Substitutions in an antibody Fv against a Methylococcaceae protein

The target is a carboxypeptidase regulatory-like domain-containing protein from Methylococcaceae.

Target sequence: MKTQFQIILLIVTFLSGNAAFAESTALQPQAQGDITFVSGGVGLDEVDAIHSLKPNYNLHLLFAISSGKYLSDIEVAIFDKKGNGYLQAVSLGPFMLVNLKPGSYYVKAQLDGKAIKKKVTVTGHKATSVSFIWPHE

Starting Fv: VH: QVQLVQSGAELKKPGSSVKVSCKASGYTFDNSWHNWVKQAPGQGLEWIGRIYALIGLIHYNQDFKDKATLTVDKSTNTAYMELSSLRSEDTAVYYCARSILFTPSDWGQGTLVTVSS VL: DIQMTQSPSTLSASVGDRVTITCKASENIDDDLSWYQQKPGKAPKLLIYGADYLHTGVPSRFSGSGSGTDFTLTISSLQPDDFATYYCGQYYGRSYTFGQGTKVEVK

All structures and binding outcomes here are computed, not measured.

Round 1. Changing heavy tyrosine 52 to lysine, heavy leucine 54 to proline and light aspartate 31 to glutamate (numbered sequentially along each chain) sharply decreases predicted affinity. Originally, heavy Tyr52 hydrogen-bonds to the backbone of target Val90, heavy Leu54 rests against target Thr25 and Leu92, and light Asp31 pairs with target Lys117. The variant cannot be placed reliably, so its contacts are unknown. The starting Fv remains the working design.

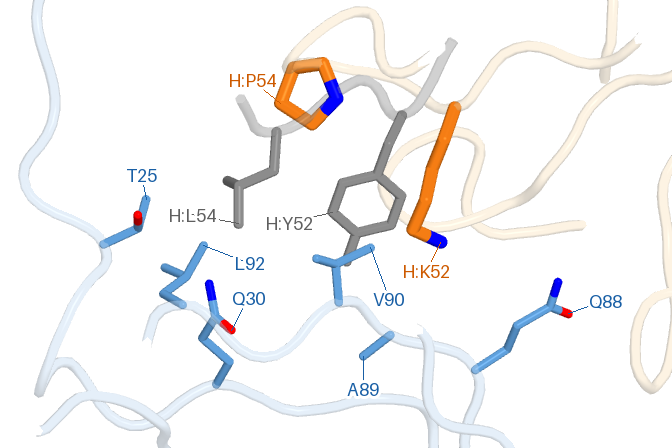
Heavy tyrosine 52 to lysine and leucine 54 to proline (old side chains gray, new orange), with target Thr25, Val90 and Leu92 (blue). In every panel, a dashed line is a polar contact in that particular model; the discussion ignores those that don't recur across predictions.

Round 2. The variant with heavy tyrosine 52 to histidine, light tyrosine 53 to isoleucine and light tyrosine 91 to arginine is predicted to bind far worse. It removes rings that lie against target Val90 and Lys81 to Gly83. Its pose is too uncertain to show which substitution matters.

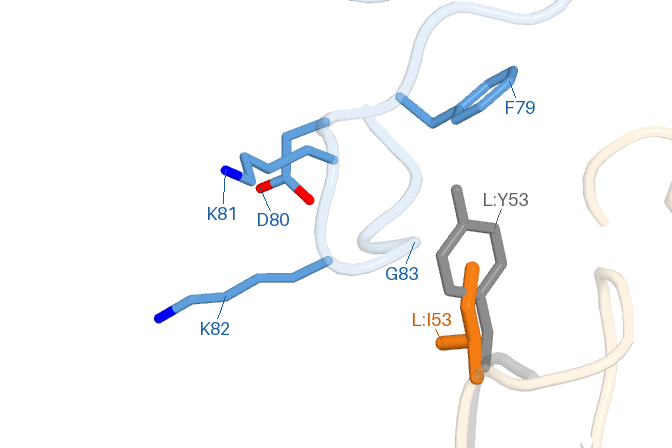
Light tyrosine 53 to isoleucine, overlaid on the earlier pose, with target Lys81 to Gly83.

Round 3. With heavy asparagine 31 to arginine, heavy leucine 101 to methionine and light tyrosine 49 to phenylalanine, predicted binding deteriorates sharply. Heavy Arg31 gains a hydrogen bond to target Gln30, and heavy Met101 keeps the backbone bond to target Gln88. Light Phe49, in the framework, lacks the hydroxyl that bonds to the backbone of target Gly83, one possible cost.

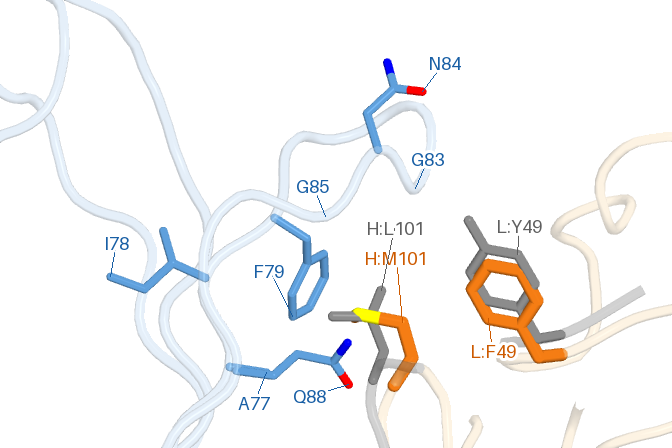
Heavy leucine 101 to methionine and light tyrosine 49 to phenylalanine, with target Phe79 and Gly83.

Round 4. Introducing heavy asparagine 31 to leucine, heavy isoleucine 55 to arginine and light arginine 94 to lysine leaves predicted affinity about unchanged. Heavy Leu31 meets target Phe37 and heavy Arg55 forms a salt bridge with target Asp73, while light Lys94 loses the bridge to target Asp112. These may offset each other.

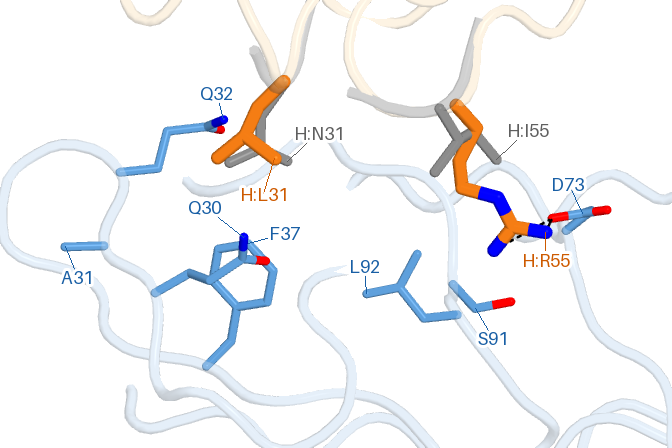
Heavy asparagine 31 to leucine and isoleucine 55 to arginine, with target Phe37 and Asp73.

Round 5. The variant with heavy asparagine 31 to glutamine, heavy isoleucine 100 to tryptophan and light glycine 93 to serine is predicted to bind better. In CDR-H1, glutamine is one methylene longer than asparagine and turns glancing contacts into hydrogen bonds with target Gln30 and Gln32, plus packing against Phe37. In CDR-H3, the broad indole covers target Gly85, Leu87 and Gln88, where isoleucine only grazes Gln88. Light Ser93 just brushes target Gly113. The heavy substitutions seem the likelier contributors, but all three enter the working design together.

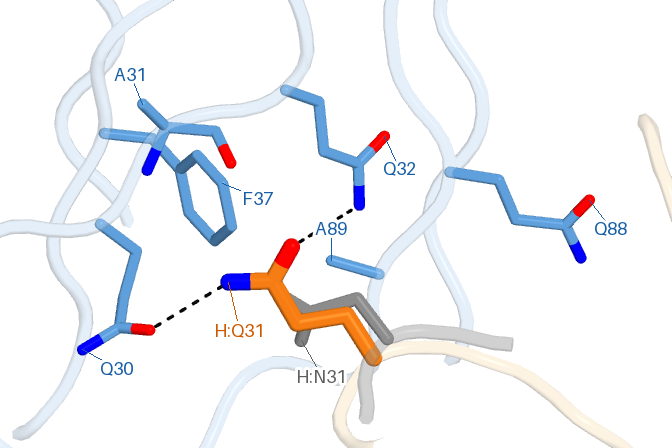
Heavy asparagine 31 to glutamine, with target Gln30, Gln32 and Phe37.

Round 6. With light aspartate 30 to tyrosine, histidine 55 to arginine and tyrosine 92 to lysine, predicted binding stays about the same. Light positions 30 and 55 make no lasting target contact before or after, and 92 only skims target Gln110 and Gly113, which may explain the tolerance. None is kept.

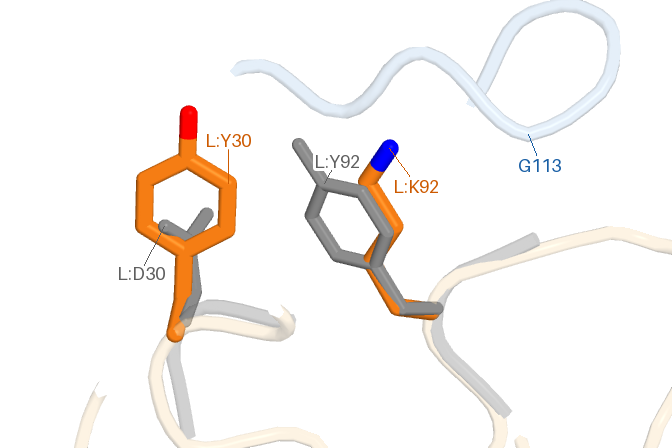
Light tyrosine 92 to lysine and aspartate 30 to tyrosine, with target Gly113.

Round 7. Introducing heavy tryptophan 100 to threonine, light aspartate 32 to glutamine and light arginine 94 to glutamine greatly decreases predicted affinity. Small threonine gives up the indole's packing. The neutral glutamines still touch target Lys108 and Asp112, but both salt bridges are gone.

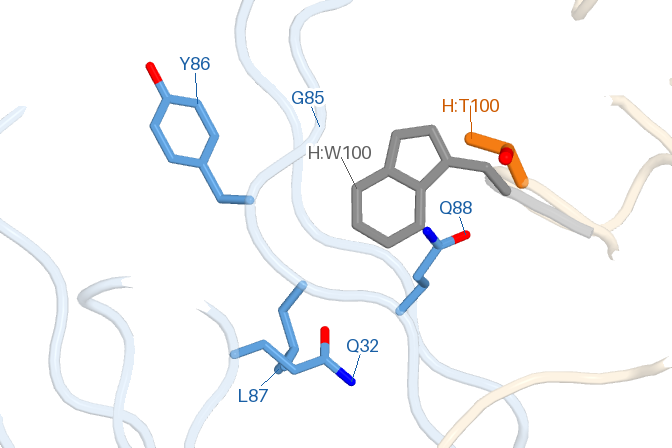
Heavy tryptophan 100 to threonine, with target Gly85 to Gln88.

Round 8. The variant with heavy threonine 28 to valine, heavy tryptophan 33 to phenylalanine and light tyrosine 92 to lysine is predicted to bind about as well. Heavy Phe33 still lies against target Glu75 and Val90 without tryptophan's hydrogen bond to Glu75, suggesting that this bond is dispensable. The other two positions stay peripheral, and the working design is unchanged.

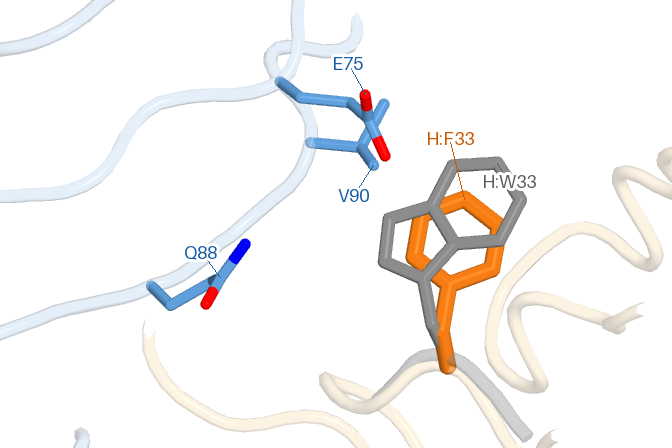
Heavy tryptophan 33 to phenylalanine, with target Glu75 and Val90.

Round 9. With heavy phenylalanine 102 to tryptophan, light tyrosine 49 to leucine and light tyrosine 53 to lysine, modelled binding deteriorates greatly. Heavy Trp102 gains a hydrogen bond to target Glu75 as heavy Trp33 loses its own. Light Lys53 stays against target Lys82 and Gly83, but light Leu49 no longer holds Gly83.

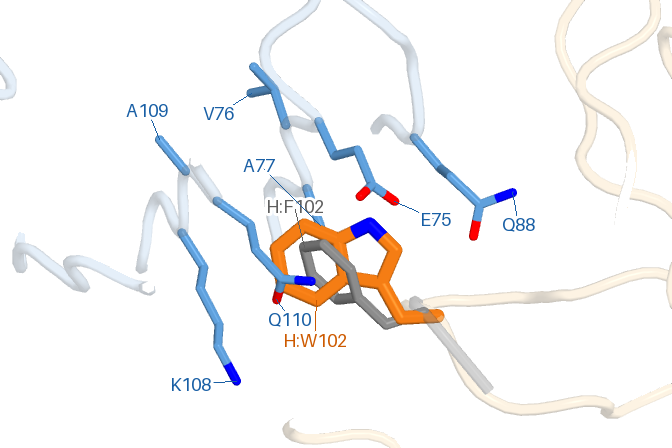
Heavy phenylalanine 102 to tryptophan, with target Glu75, Ala77 and Lys108.

Round 10. Introducing heavy phenylalanine 102 to tryptophan, light tyrosine 53 to arginine and light tyrosine 92 to phenylalanine sharply lowers predicted affinity. Heavy Trp102 again bonds to target Glu75 and light Arg53 to the backbone of target Lys81, but the bridge from light Asp31 to target Lys117 disappears. The larger ring may shift the fit, though it is never tested alone.

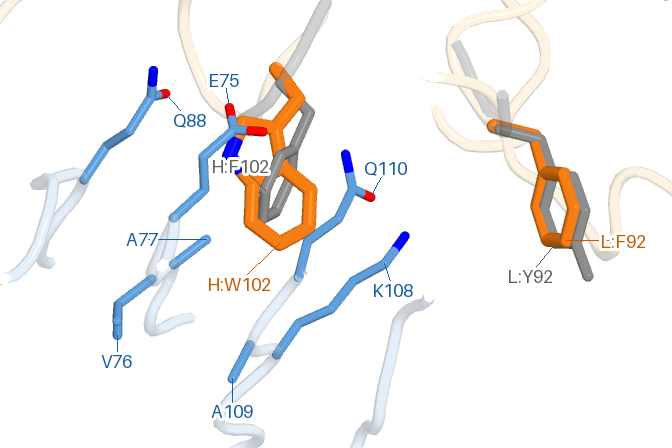
Heavy phenylalanine 102 to tryptophan and light tyrosine 92 to phenylalanine, with target Glu75 and Gln110.

Round 11. The variant with heavy isoleucine 55 to asparagine, heavy phenylalanine 102 to leucine and light tyrosine 53 to alanine is predicted to bind far worse. Heavy Leu102 keeps most of the ring's partners, but heavy Asn55 leaves target Leu92, and light Ala53 falls short of target Lys82 and Gly83. Lost packing is a plausible cause.

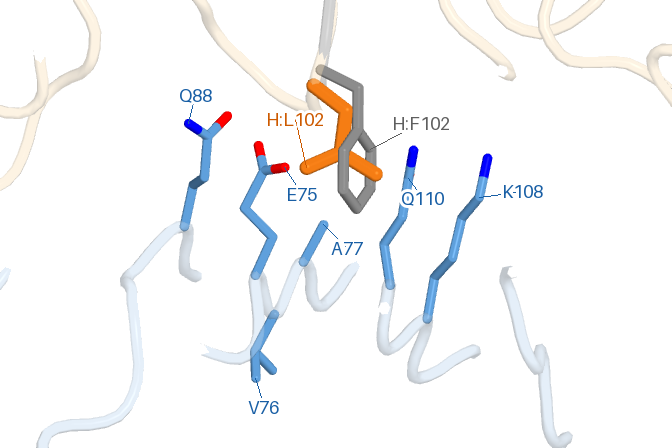
Heavy phenylalanine 102 to leucine, with target Glu75, Ala77 and Lys108.

Round 12. With heavy serine 99 to aspartate and light tyrosines 49 and 53 to serine, predicted binding deteriorates. Heavy position 99 only grazes target Gln88 either way. The short serines surrender most of the hold on the target loop at Lys82 and Gly83, and heavy Leu54 loses target Thr25.

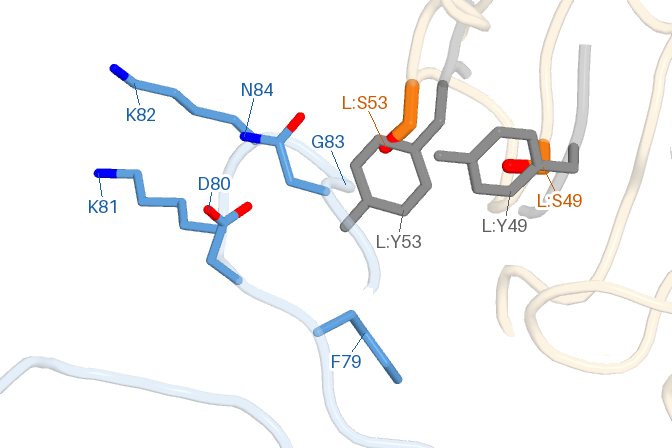
Light tyrosines 49 and 53 to serine, with target Lys82 and Gly83.

Round 13. Introducing heavy tryptophan 33 to phenylalanine, heavy tryptophan 100 to tyrosine and light tyrosine 53 to phenylalanine greatly decreases predicted affinity. Both new phenylalanines maintain packing. Heavy Tyr100 bonds to the backbone of target Gly85 but uncovers Leu87 and Gln88, and heavy Phe102 loses its backbone bond to target Gln88. Poorer CDR-H3 seating may be responsible.

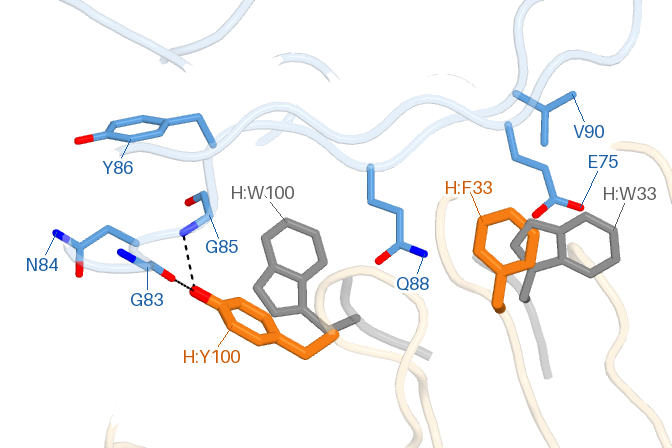
Heavy tryptophan 100 to tyrosine and tryptophan 33 to phenylalanine, with target Glu75, Gly85 and Gln88.

Round 14. The variant with heavy threonine 28 to valine, tryptophan 33 to phenylalanine and alanine 53 to proline is predicted to bind better, and becomes the working design. The first two substitutions also appear in the neutral round 8, which points tentatively to the proline. It makes no lasting target contact, so its role is unclear, though it may stiffen CDR-H2. Elsewhere, heavy Trp100 adds contact with target Tyr86.

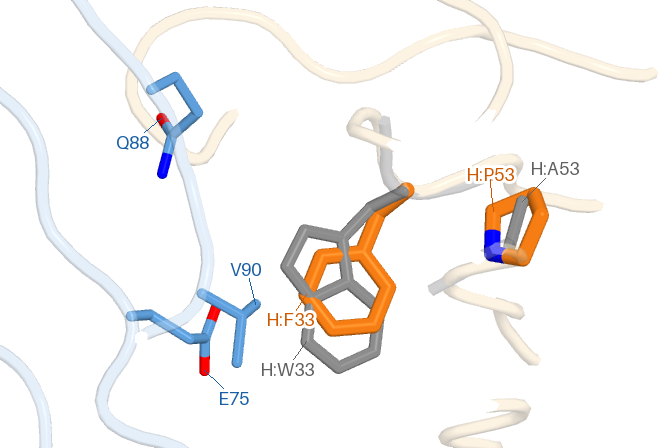
Heavy tryptophan 33 to phenylalanine and alanine 53 to proline, with target Glu75 and Val90.

Round 15. With heavy phenylalanine 33 to isoleucine, light tyrosine 49 to serine and light arginine 94 to tyrosine, modelled binding deteriorates sharply. Heavy Ile33 loses target Val90, and light Ser49 loses target Gly83. Light Tyr94 trades a salt bridge for hydrogen bonds to target Glu75 and the Asp112 backbone, apparently too little compensation.

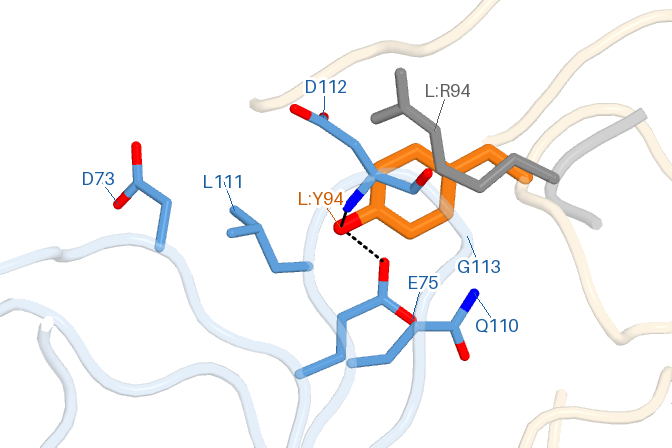
Light arginine 94 to tyrosine, with target Glu75, Gln110 and Asp112.

Round 16. Introducing heavy tyrosine 52 to phenylalanine, heavy leucine 57 to tryptophan and light arginine 94 to lysine decreases predicted affinity. Heavy Trp57 adds packing against target Asp73, Glu75 and Val90, and light Lys94 bridges target Glu75 and Asp112. The visible loss is the bond from the heavy Tyr52 hydroxyl to the target Val90 backbone, which may outweigh those gains.

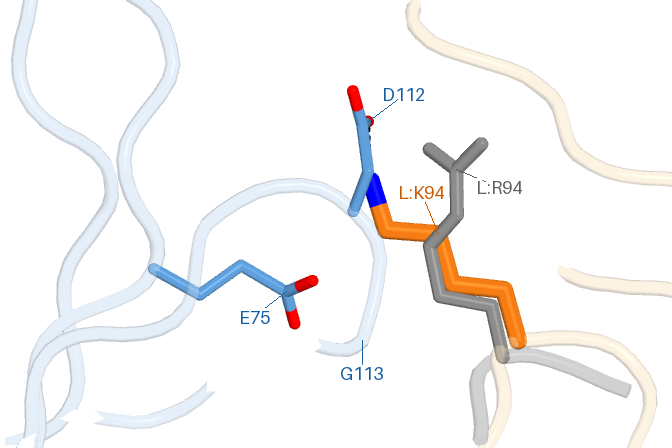
Light arginine 94 to lysine, with target Glu75 and Asp112.

Round 17. The variant with heavy isoleucine 58 to threonine, heavy tryptophan 100 to tyrosine and light arginine 94 to lysine is predicted to bind worse. Heavy position 58 stays off the target. As in round 13, the indole's broad packing and the backbone bond from heavy Phe102 to target Gln88 are lost, although heavy Ser99 now bonds there. Light Lys94 also drops the bridge to target Asp112.

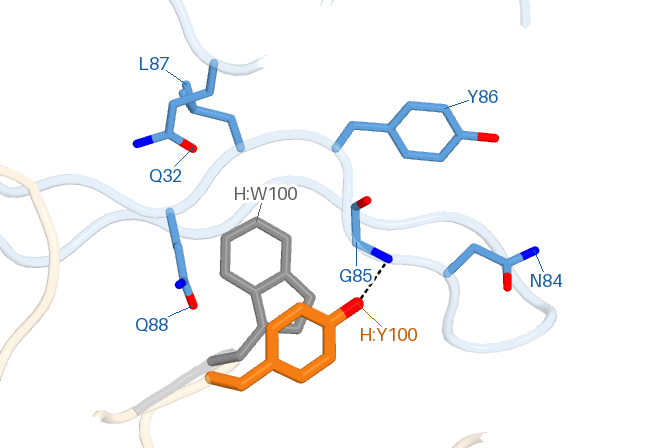
Heavy tryptophan 100 to tyrosine, with target Gly85 to Gln88.

The best design is that of round 14, with heavy Val28, Gln31, Phe33, Pro53 and Trp100 and light Ser93. It is predicted to bind far better than the starting Fv, through a confidently modelled interface.

Final Fv: VH: QVQLVQSGAELKKPGSSVKVSCKASGYVFDQSFHNWVKQAPGQGLEWIGRIYPLIGLIHYNQDFKDKATLTVDKSTNTAYMELSSLRSEDTAVYYCARSWLFTPSDWGQGTLVTVSS VL: DIQMTQSPSTLSASVGDRVTITCKASENIDDDLSWYQQKPGKAPKLLIYGADYLHTGVPSRFSGSGSGTDFTLTISSLQPDDFATYYCGQYYSRSYTFGQGTKVEVK

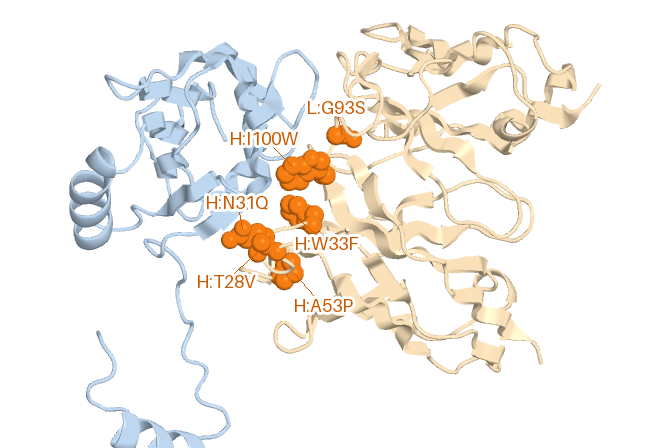
The final complex, with the target pale blue, the binder pale orange and side chains that differ from the start as orange spheres.

On the heavy chain, the predictions favor a broad indole at 100 across target Gly85 to Gln88, and a glutamine at 31 that reaches target Gln30 and Gln32. They favor keeping heavy Leu101 and Phe102, whose backbones bond to target Gln88, an aromatic ring at heavy 33 over target Glu75 and Val90, and heavy Tyr52 with its hydroxyl, possibly supported by the neighboring proline. On the light chain, they favor tyrosines at 49 and 53 against the target loop from Lys81 to Gly83.

The favored design also matches charges: light Asp31, Asp32 and Arg94 face target Lys117, Lys108 and Asp112 respectively, and heavy Arg50, never varied, faces target Glu75. The predictions disfavor variants that shrink heavy Trp100, resize heavy Phe102 or replace any of those three tyrosines, even when new contacts appear. Because the substitutions come in groups, each preference for a single position remains an inference.